# Reshaping a minibinder against a Vibrio exonuclease domain-containing protein

A phenylalanine sits on a helix of the target, an exonuclease domain-containing protein from Vibrio, with an aspartate on one side and an isoleucine on the other. A helical minibinder of 69 residues was modelled against this patch. All structures and outcomes here were computed, and binding was never measured.

Target sequence: MTQKYFNEDTHVACVDFEFNIPRSGRLAEKHIVEVGVIICDLRGCEIDRLSMMVRPLGRLSEKTLSFLGKTRSEFESAPSLSDAVNAMEALFRKHNVQMWCSWGDMDLKVARSQFGLIGFHNSLVLSTEYVDLQNEWAYSYNHIGKRMSLIDVVEDFIGVWEGNQHLAVDDAKNLSRVLSILEAN

Starting binder: NEAERFVSGKAKPIQKKLVARARSLGHDEAVAIFDAGHAEMKKAGEAGDMDEVMKRFKKLTRDLVPLIQ

Backbone model:
């Protein structure tokens, strides 16, 4: 993070989505099944959070169910994607979120595709400034700009991973730990 | 050499900003932590040993992180 557009009172949303792993690789088939958000300041201090399972827009692959360790019925009973987007917007409004970030830009691409399918193409989330922290980290903390997984960065540069790697809100929490280092420089 | 350029041109500026943040939070011990870690990283850079530079860069960053939060 080389820009200084924000100050110490700036609130940021660290976001992780979990997606269907499609056989095709198509964005439209990367159905959102979980959202995790950590609202923090630039020092990574957590202010609020959101953790929701999301009813997928389409059928989940068997690979996805196996990876997540959950049944189709658990996802079918979850809140809708509309409910999740409304919750994210409420959280963004509550804290006057000025930027959101994720680890890699797939989260943005999938959000644009999936939110568009349900009529949320003008959501507060999509209109809020976005930063791909994986890209920012690679160019700041790697001598050749090589992308690293979030867990490798956390364990190499910060410490022990906090929480469960398969829970979106815990991934978002560890993302906020990396954000605090990037904003310090 | 490339290792020296990384140490002086990227690693040092980044880590000095971490030290400044730590000092603004009352952790003046960050100066000594940086001085010791940077000295070892600089030696590795002078030897052209990029792998050792990166190892030292990661470790020094990891040692400073508790002081910037």

That phenylalanine is the target's F157. The binder's third helix lay against it and reached the target's H143 and I181, while the first helix touched Y139, Y141, R43 and the end of the target chain. Each step was made on the best design so far and compared with it.

## Step 1: K to H at position 10, K to T at 17, Q to N at 69

These changes left predicted binding about the same and were not kept. In the first helix, K10 had hydrogen bonded to the target's Y139 backbone; H10 bonded instead to the S140 backbone and to H143. T17 still touched the target's N185, and N69 formed a backbone hydrogen bond with its R43. The binder's M50 and M54 lost H143, however, so gains and losses may have cancelled.

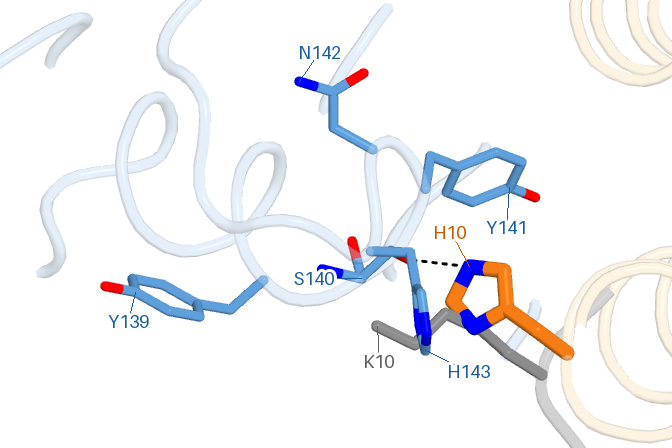
K to H at position 10 near target residues Y139 to H143, with the old side chain gray, the new one orange and the target blue. In every panel, a dashed line is a polar contact in that particular model; the description keeps to bonds found in a majority of the models.

## Step 2: V to S at position 65

This change was predicted to strengthen binding and was carried forward. In the third helix, V65 had rested on the target's I181. S65 hydrogen bonded to the F157 backbone and packed against I158, and the binder's R62 gained its own backbone hydrogen bond with F157. A small hydroxyl probably suited this spot because it could satisfy a backbone polar group, which valine cannot do.

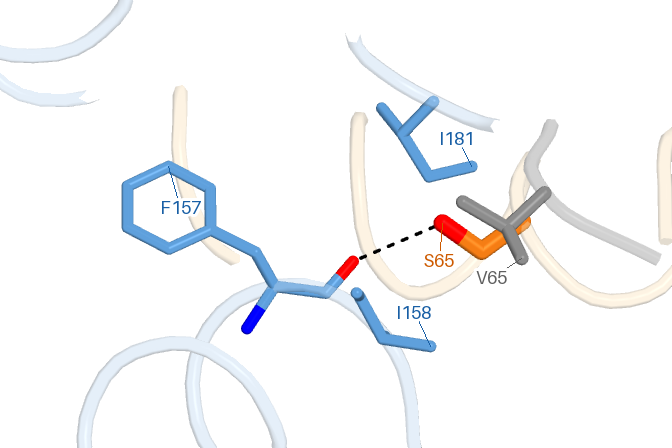
V to S at position 65, with the target's F157, I158 and I181.

## Step 3: I to L at position 14, I to R at 68

The pair ranked far worse and was dropped. L14 kept the target's Y141 but lost N185. R68 still lay on I181 and added a hydrogen bond to the S180 backbone, yet the binder's R62 lost its hold on E155, D156 and G159. The new bond apparently did not make up for these losses, though neither change could be blamed alone.

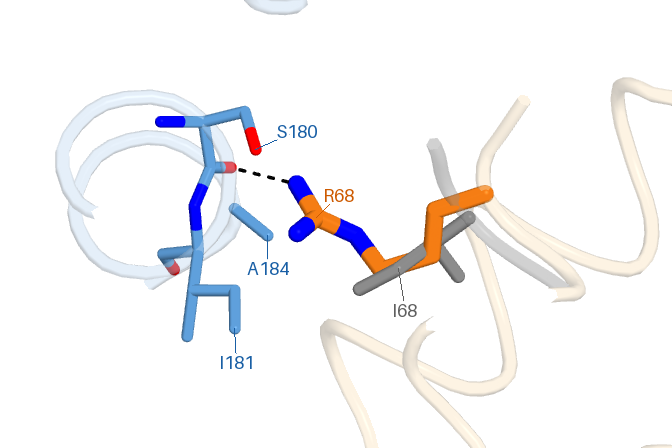
I to R at position 68, with the target's S180, I181 and A184.

## Step 4: L to K at position 25, K to R at 58

Together these were predicted to weaken binding, and they were discarded. L25 had only grazed the target's R43, and K25 made no lasting contact. R58 packed against the target's D156 and F157 as lysine had, but lost the salt bridge to D156. Keeping the charge had not preserved the pairing, a plausible reason for the decline.

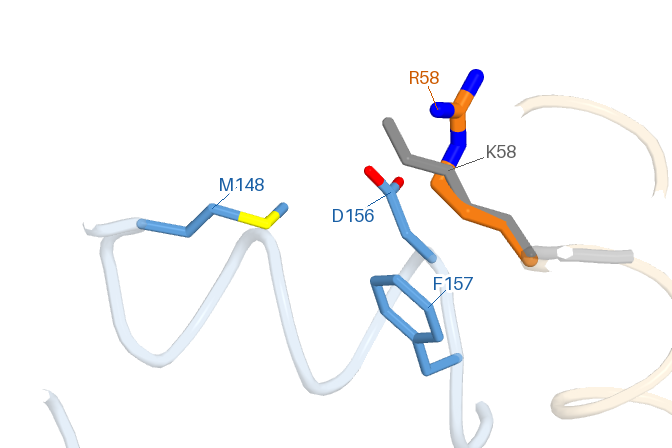
K to R at position 58, with the target's M148, D156 and F157.

## Step 5: I to A at position 14, Q to N at 15, K to E at 16

This first-helix trio was predicted to stabilize the complex and became the best design so far. A14 kept the target's Y141 while giving up N185; positions 15 and 16 had no steady contact before or after. The binder's F6 gained N142 and its L18 gained I181, although Q69 lost a hydrogen bond to S180. Less bulk at 14 may have let the helix settle, but the credit belonged to the set.

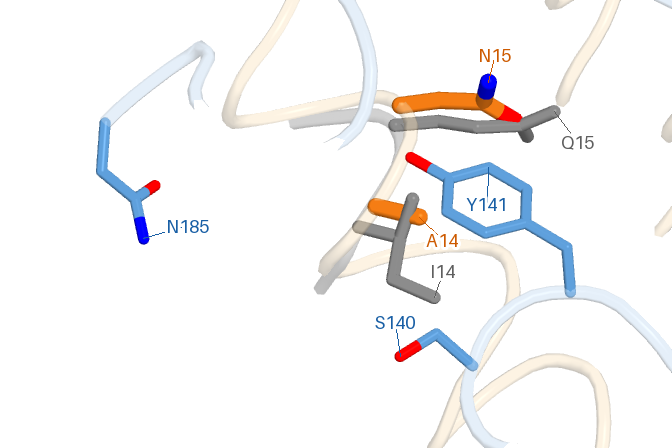
I to A at position 14 and Q to N at 15, with the target's S140, Y141 and N185.

## Step 6: K to R at position 10, M to D at 54, F to Y at 57

Predicted binding was greatly impaired, and the changes were rejected. R10 added a hydrogen bond to the target's S140 backbone, and Y57 kept Y141 and F157. D54, however, lost methionine's packing on H143, and the binder's L18 left I181. A short, charged side chain was probably a poor cover for the histidine ring, though the other changes may have contributed.

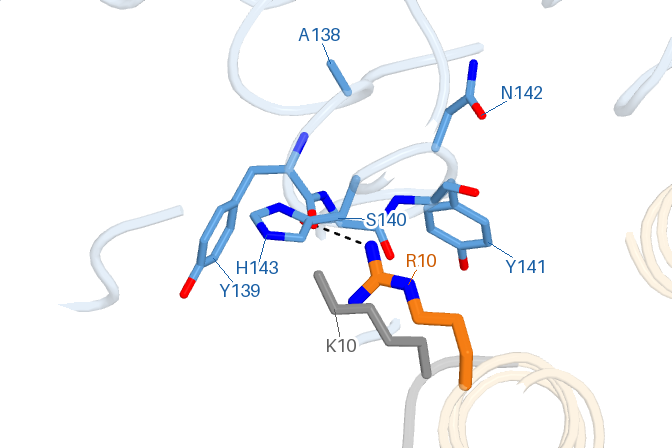
K to R at position 10, with target residues A138 to H143.

## Step 7: K to G at position 17, G to A at 45

The variant ranked better and was carried forward. K17 had leaned on the target's A184 and N185, whereas G17 only brushed A184, and the binder's K10 gained packing on S140. Position 45 stayed off the interface, in the second helix. Alanine generally favors a helix more than glycine does, which may have helped there, but the contacts did not clearly explain the gain.

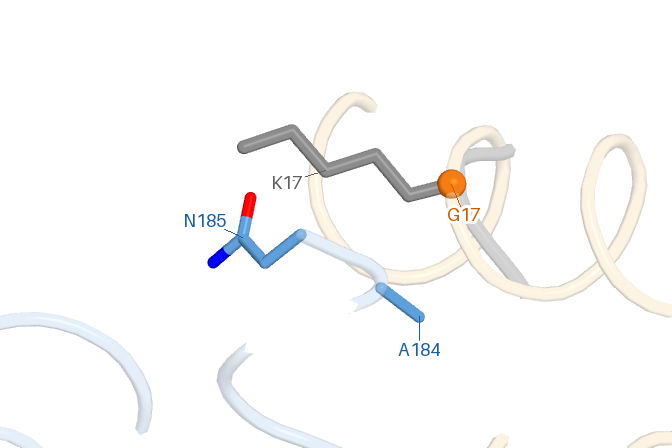
K to G at position 17, with the target's A184 and N185.

## Step 8: R to W at position 21, F to Y at 57

These changes were predicted to destabilize the complex severely and were not kept. R21 had packed on the target's R43 and A184, despite sharing R43's charge, and F57 had lain against Y141 and F157. The variant could not be placed reliably, so any benefit from removing the repulsion was hidden.

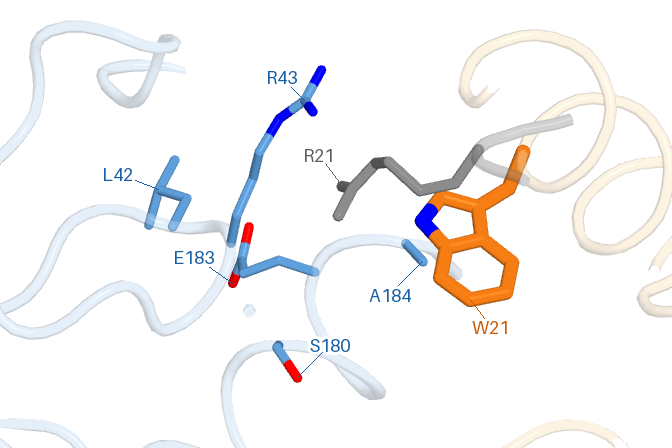
R to W at position 21, laid onto the earlier design's pose, with the target's L42, R43, S180, E183 and A184.

## Step 9: M to F at position 54, F to I at 57, Q to M at 69

This combination ranked far worse and was set aside. F54 still met the target's H143, and M69 merely skimmed its R43 and C45, but I57 lost both Y141 and F157. The binder shifted, breaking the contacts of its F6 and the hydrogen bond from its K10. Isoleucine may have been unable to span two aromatic neighbors as phenylalanine did.

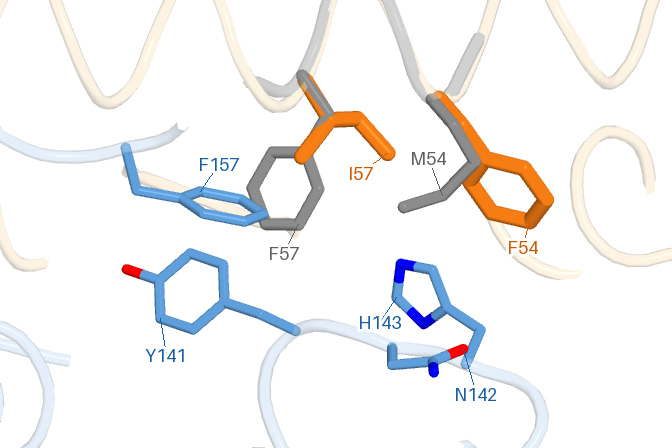
M to F at position 54 and F to I at 57, with the target's Y141, N142, H143 and F157.

## Step 10: P to G at position 13, I to L at 68

A large loss of predicted binding strength ruled out this pair. Position 13 hardly touched the target's N185 in either form. I68 had packed on S180 and I181, while L68 only grazed I181 and the target's R43. The binder's K10 and R62 also lost some packing. Side-chain shape at 68 may have mattered, as may the flexibility of glycine at 13.

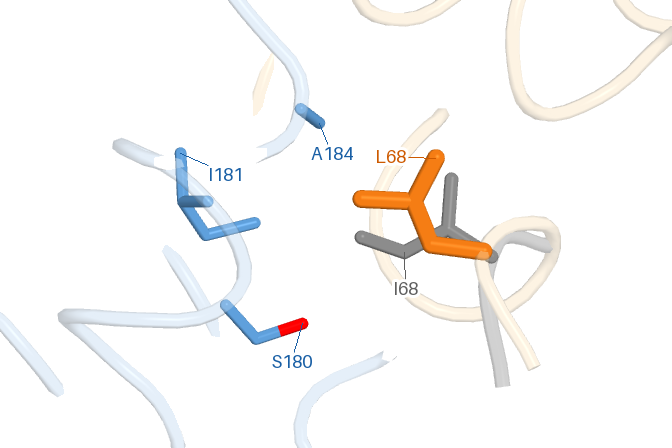
I to L at position 68, with the target's S180, I181 and A184.

## Step 11: P to R at position 13, A to G at 14, K to R at 58

The three were predicted to impair binding severely and were dropped. No dependable pose emerged. P13 had contributed little contact, but glycine removed the methyl group that touched the target's Y141, and arginine again displaced the lysine paired with D156. Their separate effects were unknown.

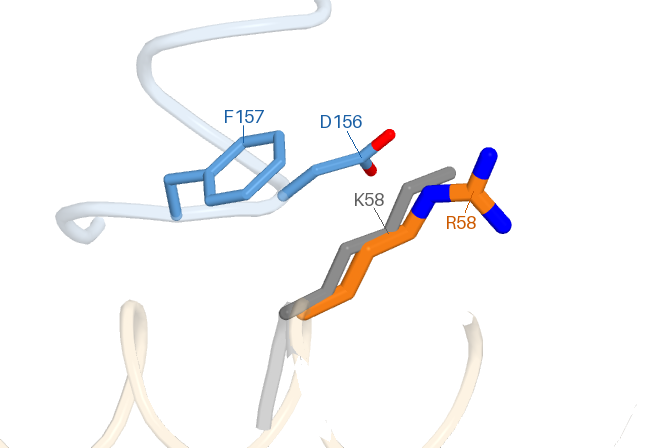
K to R at position 58, laid onto the earlier design's pose, with the target's D156 and F157.

## Step 12: F to L at position 6, L to F at 18, F to W at 57

The result ranked far worse and was discarded. F6 had covered the target's N142 and H143, L18 its I181, and F57 its Y141 and F157. All three positions stayed hydrophobic, yet the binder's placement became uncertain, suggesting that size and shape mattered at one or more of them.

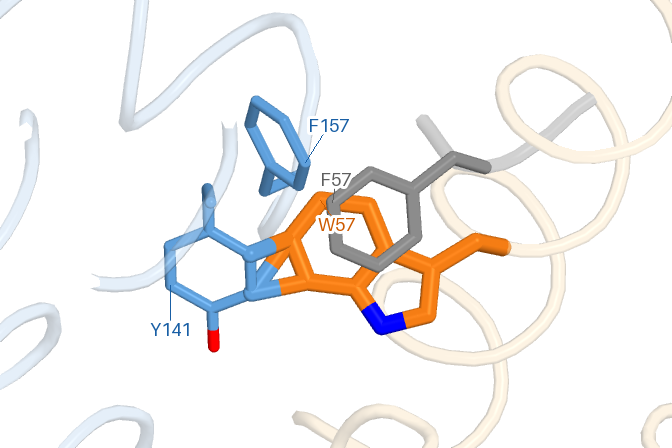
F to W at position 57, with the target's Y141 and F157.

## Step 13: I to T at position 68

On its own, this change was predicted to weaken binding greatly, and isoleucine stayed. Threonine lost the target's S180 and scarcely reached I181. The binder's L18 gained A184, but its K10 lost S140. Threonine branches like isoleucine but is shorter and polar, so it probably covered I181 too poorly.

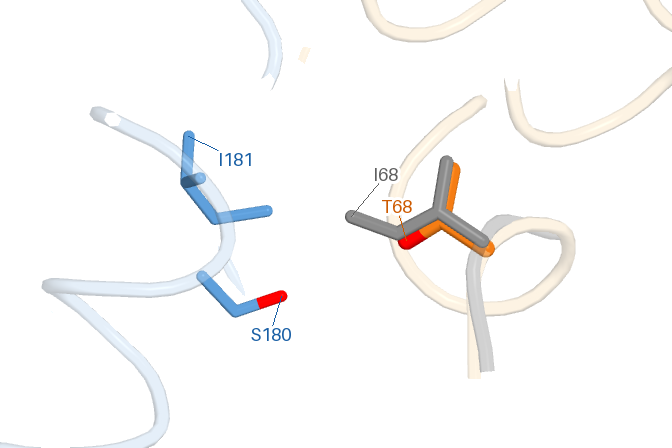
I to T at position 68, with the target's S180 and I181.

## Step 14: K to Y at position 58

The modelled complex was strongly destabilized, so lysine was retained. K58 had offered a hydrocarbon stem to the target's F157 and a positive tip to D156. Tyrosine could not form that salt bridge, and no reliable pose was found. As in step 4, losing the pairing was a likely cost.

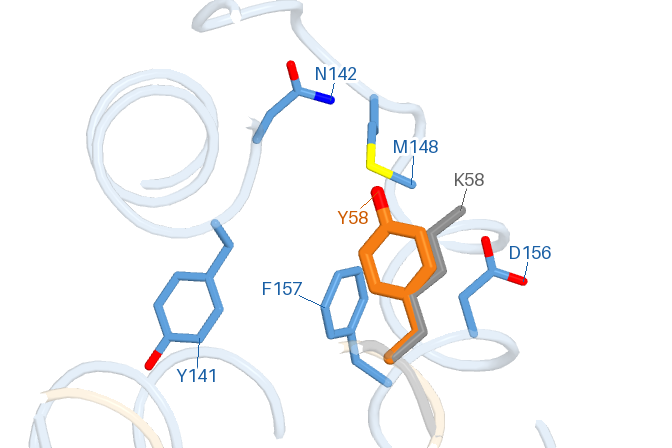
K to Y at position 58, laid onto the earlier design's pose, with the target's Y141, N142, M148, D156 and F157.

## Step 15: T to F at position 61

Phenylalanine here ranked far worse and was not adopted. T61 had sat against the target's F157, in the middle of the third helix's contact face. The variant had no trustworthy placement, perhaps because a large ring did not fit where the helix approached so closely.

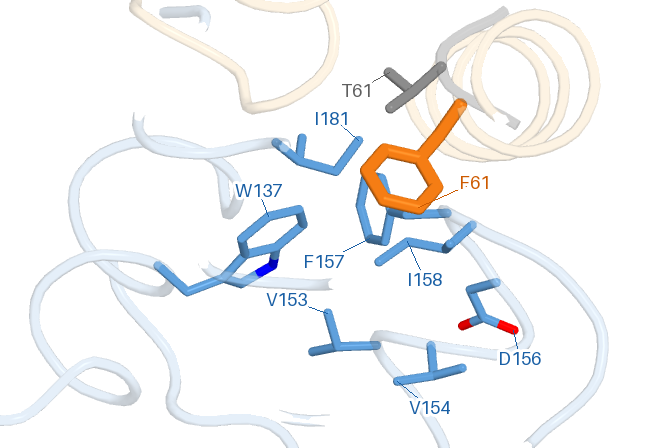
T to F at position 61, laid onto the earlier design's pose, with target residues including D156, F157, I158 and I181.

## Step 16: M to A at position 54

This truncation was predicted to impair binding greatly and was rejected. M54 had packed on the target's H143, and with alanine the pose became uncertain. The position probably needed a side chain long enough to reach the histidine, although phenylalanine's contact had not rescued step 9.

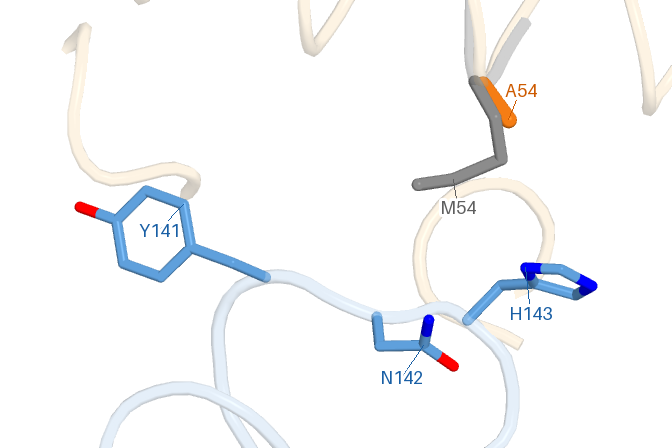
M to A at position 54, laid onto the earlier design's pose, with the target's Y141, N142 and H143.

## Step 17: F to S at position 6, R to W at 21

The pair ranked far worse and was dropped, again without a reliable pose. Serine removed the ring that had lain on the target's N142 and H143, while tryptophan put a rigid ring where flexible arginine had met its R43 and A184. Either could have been responsible.

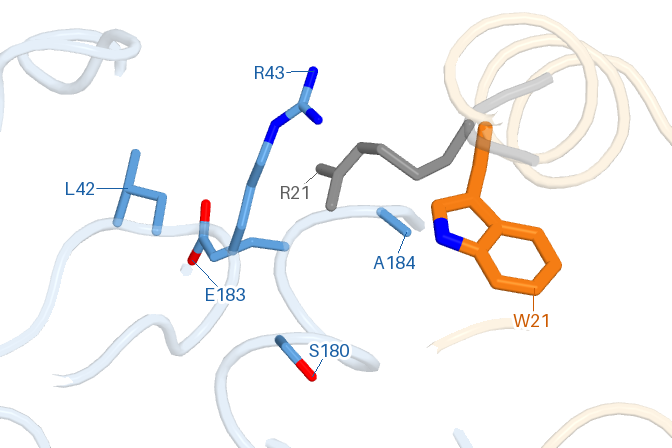
R to W at position 21, laid onto the earlier design's pose, with the target's L42, R43, S180, E183 and A184.

## The final design

The best design overall came from step 7 and carried the changes of steps 2, 5 and 7: A14, N15, E16, G17, A45 and S65. It ranked far better than the start, and its interface was predicted with confidence.

Final binder: NEAERFVSGKAKPANEGLVARARSLGHDEAVAIFDAGHAEMKKAAEAGDMDEVMKRFKKLTRDLSPLIQ

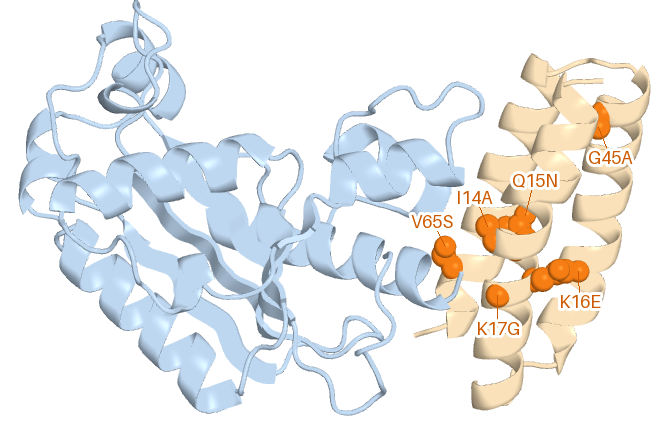
The final complex, with the target pale blue, the binder pale orange and the side chains that differ from the start as orange spheres.

## What this target wants

The predictions favored a third helix fitted closely around the target's F157. That meant lysine at binder position 58 to pair with D156, compact threonine at 61, and serine at 65 to bond to the F157 backbone, alongside the backbone contacts of R62. Phenylalanine at 57 spanned Y141 and F157; every variant replacing it ranked far worse, though it was never changed alone.

On the flanks, the predictions favored methionine at 54 against the target's H143, joined by the binder's F6 and M50, and isoleucine at 68 against I181, joined by L18. The first helix kept K10 bonded to the Y139 backbone and R21 against the target's R43 and A184. Small residues at 14 and 17 came with better rankings, but only in combination with other changes.

The clearest things to avoid, by these predictions, were a bulky ring at 61, losing the salt bridge at 58, and shortening the side chain at 54 or 68.